Target, a DUF3168 domain-containing protein (possibly just one domain of it): MTTPILPDVEALTLKALRARLKDVRVVADLPADWDAASPLVVAHRVGGAAIDPRFADRALMDVQTWHTNRRSASRLAREVRATLVDACRTAVSDAEGSLSHFQEVTGPWSPGPGDHATLSRFIATYQLTARAAR

Starting binder, a 120-residue nanobody: EVQLLESGGGEVQPGGSLRLSCAASGFTVSTNIMSWYRQAPGKQREWVSVIFKTGRAIYAESVKGRFTISRDNAKNTLYLQMSSLRAEDTAVYYCAKLKLTPWDITADYWGQGTLVTVKP

Predicted structure:
Amino acid sequence: MTTPILPDVEALTLKALRARLKDVRVVADLPADWDAASPLVVAHRVGGAAIDPRFADRALMDVQTWHTNRRSASRLAREVRATLVDACRTAVSDAEGSLSHFQEVTGPWSPGPGDHATLSRFIATYQLTARAAR
Amino acid sequence: EVQLLESGGGEVQPGGSLRLSCAASGFTVSTNIMSWYRQAPGKQREWVSVIFKTGRAIYAESVKGRFTISRDNAKNTLYLQMSSLRAEDTAVYYCAKLKLTPWDITADYWGQGTLVTVKP
């Protein structure tokens, strides 16, 4: 008798985004060969804790959208947010479980011009809850 | 040891041209993401141009059509060809090597800078 493996919230997030964002590359890491030629969404887990390690996990997800111009990056970021809201509402799933709850921690914002400001980017932070399959 | 040495700055009249060079050592320019930045007196450093490993180049709107970034792999050198220079282009120009991490792109190493003055 062993504790079930909780679903990988990062993997479920990528699955949900890929299903809806057909013309956008969705990744956990910036590709080594990246040259900003096309829109990109980077989603990766930066924290969070299991609500109950036997049944439910709540991941803190960092989501970045990169695009060729600011307006398009903003629109893509807002589309990503809507997609994740819907993914939790419709319980996007895999063999290990499903998404169940969405909470916005920081809505999409654009970093200032710093060392890389010329690449149009928006950052957001979301908490996504996933529950184990029965 | 990574080093970046800029040269080619100087004084120029409005409408003039200059070519900046950035000699690199300790790494290969063509297999890295390279960029030019500038800093006018009393202002924040601003990005000018980037050239990716693929050779794709992107420019700040303020310089698009006037500046061209390029590289010479044999000399391991990055260039910025500047034309139609304006007074607002007066700044110290910096070469930078960018670092691509899984979640960000940031300047890793900087040169010492070369001054470009466009006379009023």

The site consisted of two target loops, A28 to A37 and P113 to L119, along with strand residues including H44, Q64, W66 and R121. In the starting design, the binder's CDR2 sat against target D35 to A37, its CDR3 reached from the first loop across the strands, and its framework met target D115 and T118. Numbering is sequential along each chain and follows no antibody scheme. Every verdict on binding here, like every structure, was computed rather than measured.

Each step was made on the best design so far, which I'll call the working design. The first was L100W in CDR3, where the leucine had rested against target L30, A32 and W34. Compared with the starting design, the variant was predicted to bind about equally well, and it was not kept. The tryptophan lay against target L30, P31 and A32 and hydrogen-bonded to that loop's backbone, but no longer met W34. Binder Y37 also lost its hold on target D115, so gains and losses may have cancelled.

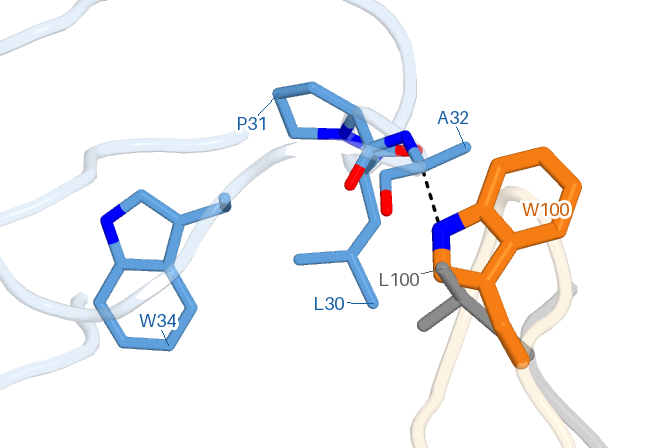
L100W beside target L30, P31, A32 and W34, with the old side chain in gray, the new one in orange and target residues in blue. Throughout, dashed lines are the polar contacts of just the one model drawn; the description keeps to bonds found in a majority of the models.

Next came R56E in CDR2, whose arginine had hydrogen-bonded to the backbone of target D35 and A36 and leaned on D35 and A37. Relative to the working design, R56E was predicted to bind worse, and it was dropped. The glutamate could not be placed reliably, though repulsion from target D35 would be a reasonable explanation.

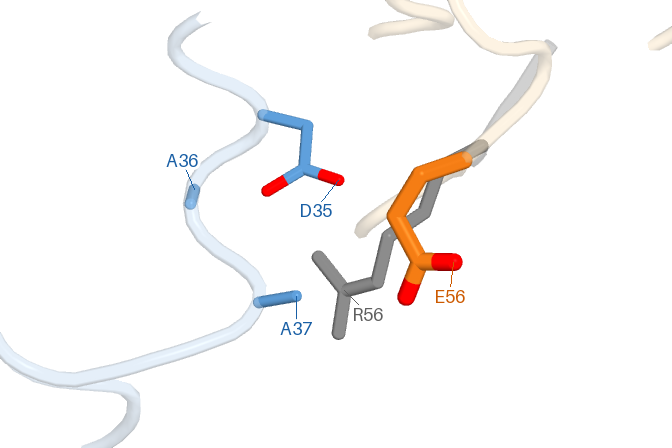
R56E with target D35, A36 and A37.

K99L/W103R changed two CDR3 residues. K99 had no consistent contact with the target, while W103 lay against target H44 and used its backbone to hydrogen-bond to Q64. The pair strengthened the predicted association and became the working design. L99 also stayed clear of the target. R103 kept the contact with target H44, hydrogen-bonded to it and to the A28 backbone, and formed a salt bridge with D29. A long, positive side chain plausibly suited this polar patch better than an indole, although neither substitution was tested alone.

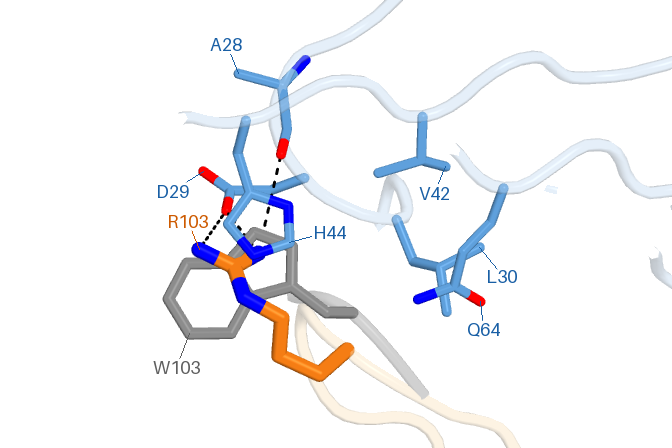
W103R among target A28, D29, L30, V42, H44 and Q64.

T101Y/T106L replaced two CDR3 threonines, the first grazing target L30 and the second resting on target H116. In this binder, the combination reduced predicted binding and was discarded. Y101 still only grazed target L30, and L106 still rested on target H116, so the contacts did not explain the decline.

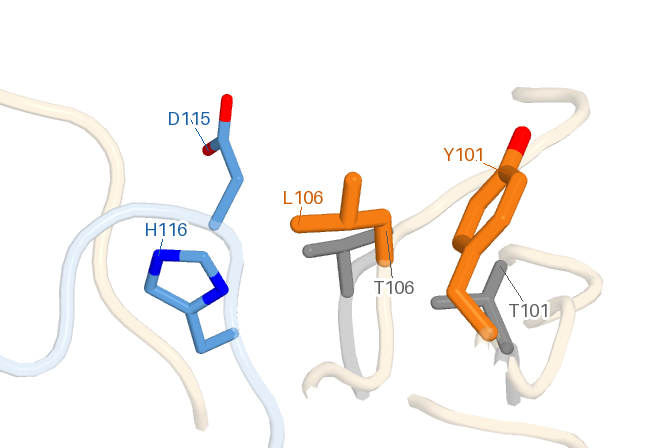
T101Y/T106L, shown with target D115 and H116.

T106Y/A107W put aromatic residues side by side in CDR3, where T106 had met target H116 and A107 had brushed target D115 and H116. After these substitutions, the target was expected to be bound far more weakly, and the working design stood. W107 lay against target D115 and hydrogen-bonded to its backbone, but Y106 found no lasting partner. Over in CDR2, binder F52 and T54 lost their contacts with target D35. The added bulk may have shifted how the whole nanobody sat.

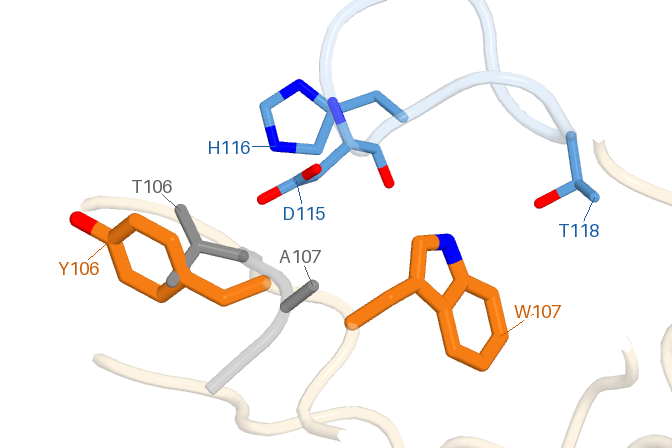
T106Y/A107W near target D115, H116 and T118.

I58L/T106I paired a CDR2 substitution, at an isoleucine touching target A36, with another replacement of the threonine on target H116. Set against the working design, its computed binding was roughly equivalent, so it was not adopted. L58 only skimmed target A36, T68, T118 and L119, and I106 only skimmed target D115. Such light contacts probably offered little over the old ones.

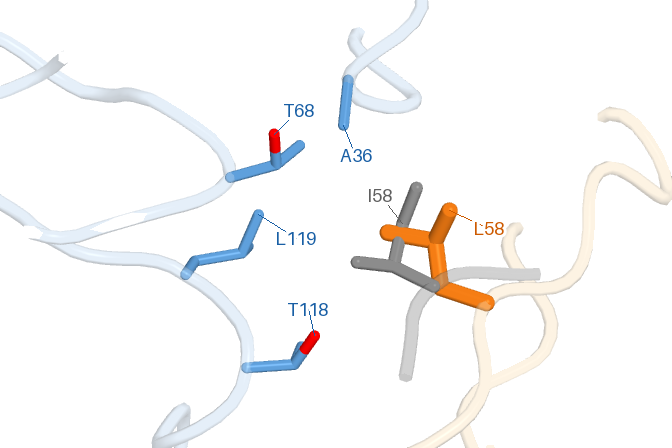
I58L with target A36, T68, T118 and L119.

T54S removed a methyl group from a CDR2 threonine that both touched and hydrogen-bonded to target D35. The prediction was for much the same binding, and threonine stayed. Serine preserved both interactions, suggesting that the hydroxyl did the useful work and the methyl was dispensable.

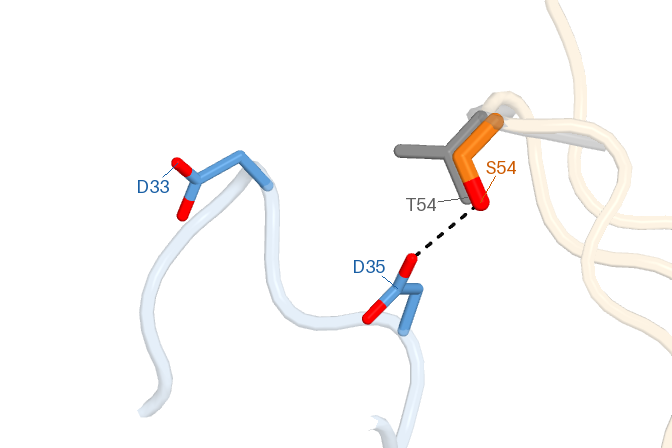
T54S next to target D33 and D35.

P102M/I105Y returned to CDR3. The proline had sat on target D29 while making a main-chain hydrogen bond with L30, and the isoleucine had nestled against target W34 and W66. The pair weakened the modelled association and was set aside. Y105 still reached both target tryptophans, but M102 made only glancing contact and the main-chain bond was gone. Binder R103 also lost its links to target A28 and D29. My inference is that the rigid proline had held this stretch in shape, though the larger tyrosine could also have displaced it.

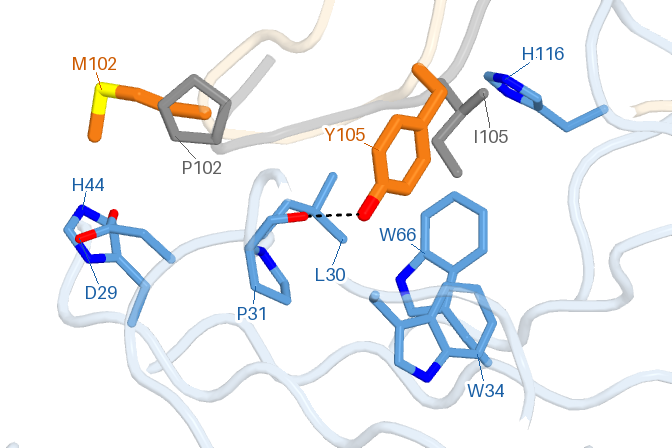
P102M/I105Y among target D29, L30, P31, W34, H44, W66 and H116.

In R56N/I58L, the outgoing arginine had covered target D35 to A37 and hydrogen-bonded to the D35 backbone, and the isoleucine had touched target A36. These substitutions left predicted binding essentially unaltered and were not carried forward. N56 covered less of the loop but kept the bond to target D35, while L58 settled against target L119. That hinted that donating a hydrogen bond mattered more at binder position 56 than carrying a charge.

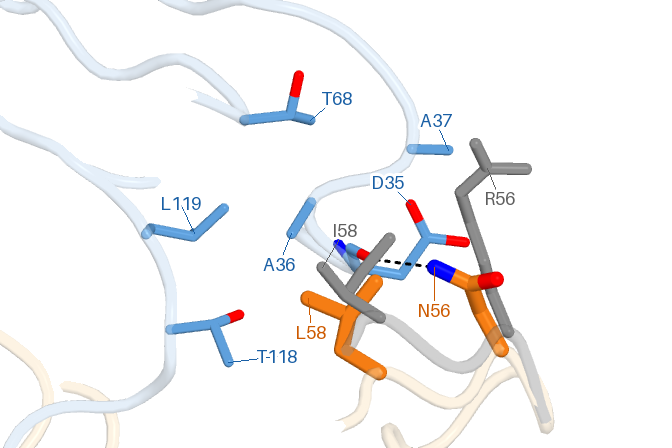
R56N/I58L with target D35, A36, A37, T68, T118 and L119.

K53L/R56L exchanged two basic CDR2 residues for leucines. K53 had only brushed target A32, whereas R56 lay along target D35 to A37 with its hydrogen bond to the backbone. With this pair, the target was predicted to be held far less well, and it was rejected. L53 made no stable contact, and L56 touched target D35 and A37 without the hydrogen bond. Losing that bond along with two positive charges beside an acidic loop may account for the size of the drop.

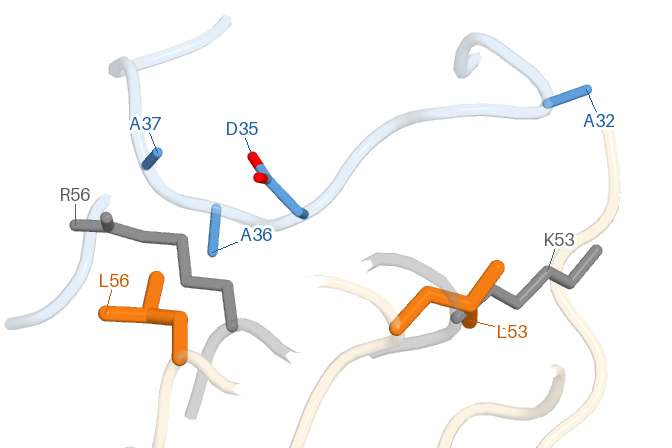
K53L/R56L beside target A32, D35, A36 and A37.

A107V enlarged the CDR3 alanine that lightly touched target D115 and H116. Its predicted binding was on a par with the working design's, so alanine remained. Valine still only grazed target D115, and its modest extra bulk seemed to be tolerated without being put to use.

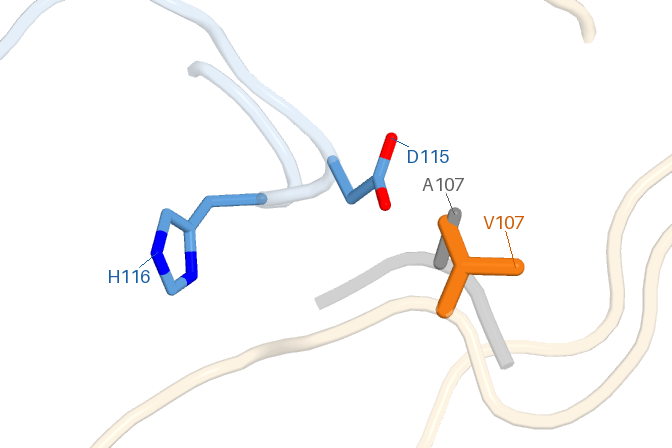
A107V near target D115 and H116.

R56K/T101V made two conservative substitutions, at the arginine along target D35 to A37 and the threonine skimming target L30. Relative to the working design, it was expected to bind worse and was not kept. V101 skimmed target L30 as before, while K56 touched only target D35 and made no hydrogen bond to its backbone. Positive charge alone apparently could not replace arginine, although the valine may have shared the blame.

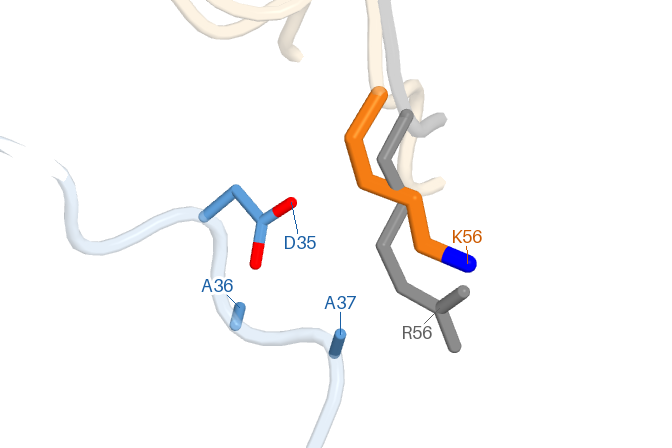
R56K with target D35, A36 and A37.

L100F revisited the CDR3 leucine, which in the current working design rested only on target L30. It did not appreciably alter the computed association, and the working design was unchanged. The phenyl ring spread over target L30, P31, A32 and W34, a seemingly good match for this nonpolar patch, but the wider contact brought no clear benefit.

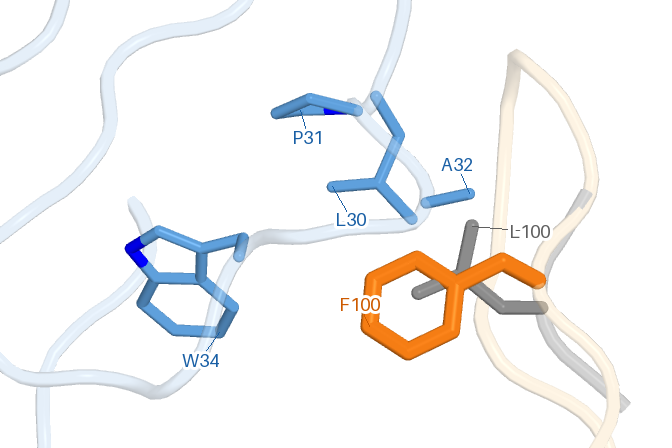
L100F against target L30, P31, A32 and W34.

L100F/T106I combined two earlier substitutions, replacing the leucine on target L30 and the threonine on target H116. In this binder, they boosted predicted binding, and both entered the working design. F100 again covered target L30, P31, A32 and W34, and I106 lay against target H116, although binder R56 lost its hydrogen bond to target D35. L100F alone and T106I alongside I58L had both been neutral, so perhaps small packing gains on the two target loops added up.

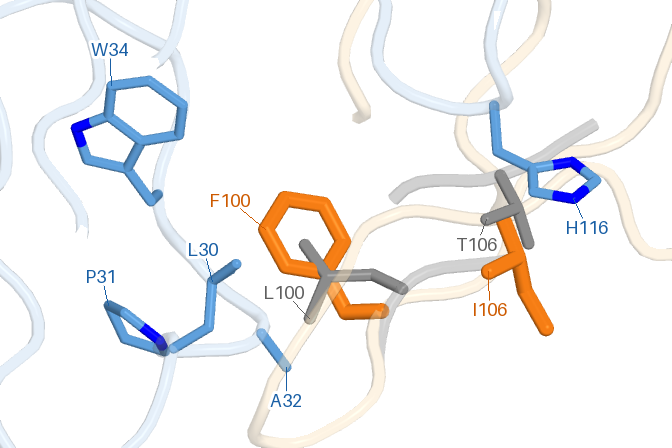
L100F/T106I with target L30, P31, A32, W34 and H116.

I33S altered a CDR1 residue that had no persistent contact with the target. Following it, the target was predicted to be bound more tightly, and the serine was carried forward. S33 made no regular contact either, so its own contacts did not explain the result. Elsewhere, binder R45 formed a salt bridge with target D115, binder W110 came against the same aspartate, and binder R56 regained its bond to target D35, while binder F100 slipped off target P31. The smaller side chain may have let the nanobody settle differently.

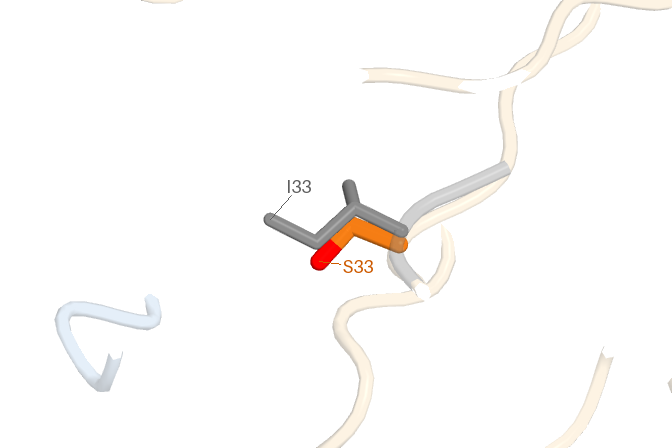
I33S, with no target residue close enough to be drawn.

F100R introduced a charge where the CDR3 phenylalanine had lain on target L30, A32 and W34. Against the working design, its computed binding was far worse, so phenylalanine stayed. R100 still touched target L30 and A32 and hydrogen-bonded to the backbone of P31, A32 and W34, but binder R45 and W110 both lost target D115. The new hydrogen bonds probably could not repay the cost of putting a charge on a nonpolar patch.

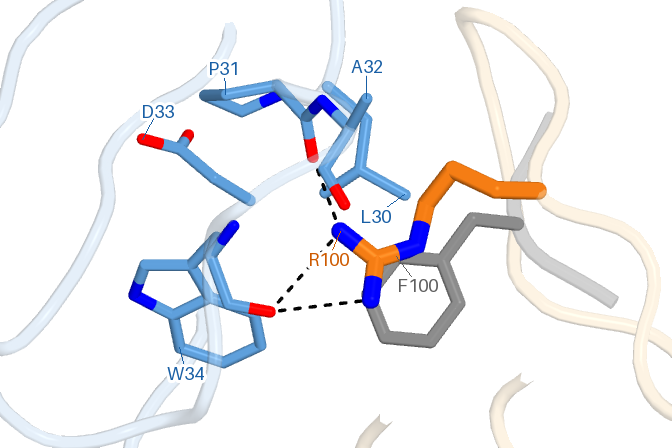
F100R beside target L30, P31, A32, D33 and W34.

The best design overall was I33S/K99L/L100F/W103R/T106I, which had a confidently modelled interface and was predicted to bind far better than the starting nanobody.

Its sequence: EVQLLESGGGEVQPGGSLRLSCAASGFTVSTNSMSWYRQAPGKQREWVSVIFKTGRAIYAESVKGRFTISRDNAKNTLYLQMSSLRAEDTAVYYCAKLLFTPRDIIADYWGQGTLVTVKP

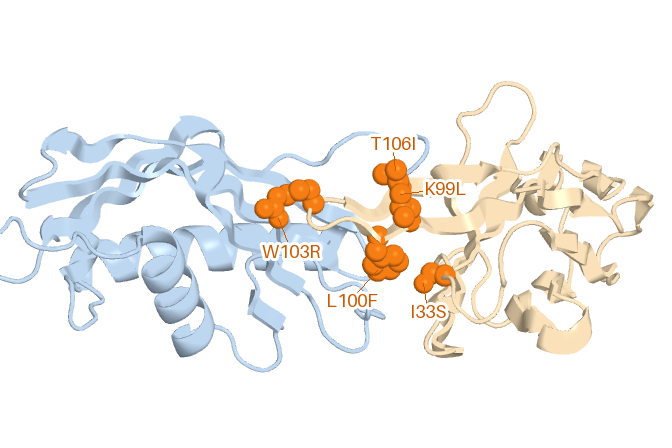
The whole final complex, with the target in pale blue, the binder in pale orange and side chains that differ from the start as orange spheres.

For this target, the predictions favored a CDR3 that matched nonpolar and charged patches in turn. That meant a hydrophobic residue at binder position 100 over target L30, A32 and W34, an isoleucine at 105 against target W34 and W66, and, in company with F100, an isoleucine at 106 on target H116. Binder P102 supplied a main-chain bond to target L30, binder R103 (introduced with L99) engaged target D29 and H44, and binder D104 paired with target R121.

Outside CDR3, they favored a small hydroxyl at binder position 54 and a hydrogen-bond donor at 56 able to reach the target's D35 backbone. Serine was preferred to isoleucine at binder position 33. Binder F52, I58 and W47 lay around target L119, with binder R45 and W110 on target D115.

The clearest things to avoid in the binder were glutamate at 56 and arginine at 100. Paired substitutions also argued against making both 53 and 56 nonpolar, crowding 106 and 107 with aromatics, and replacing P102 while enlarging I105. Both pairs that altered T101 lowered predicted binding too, so I would leave that threonine in place.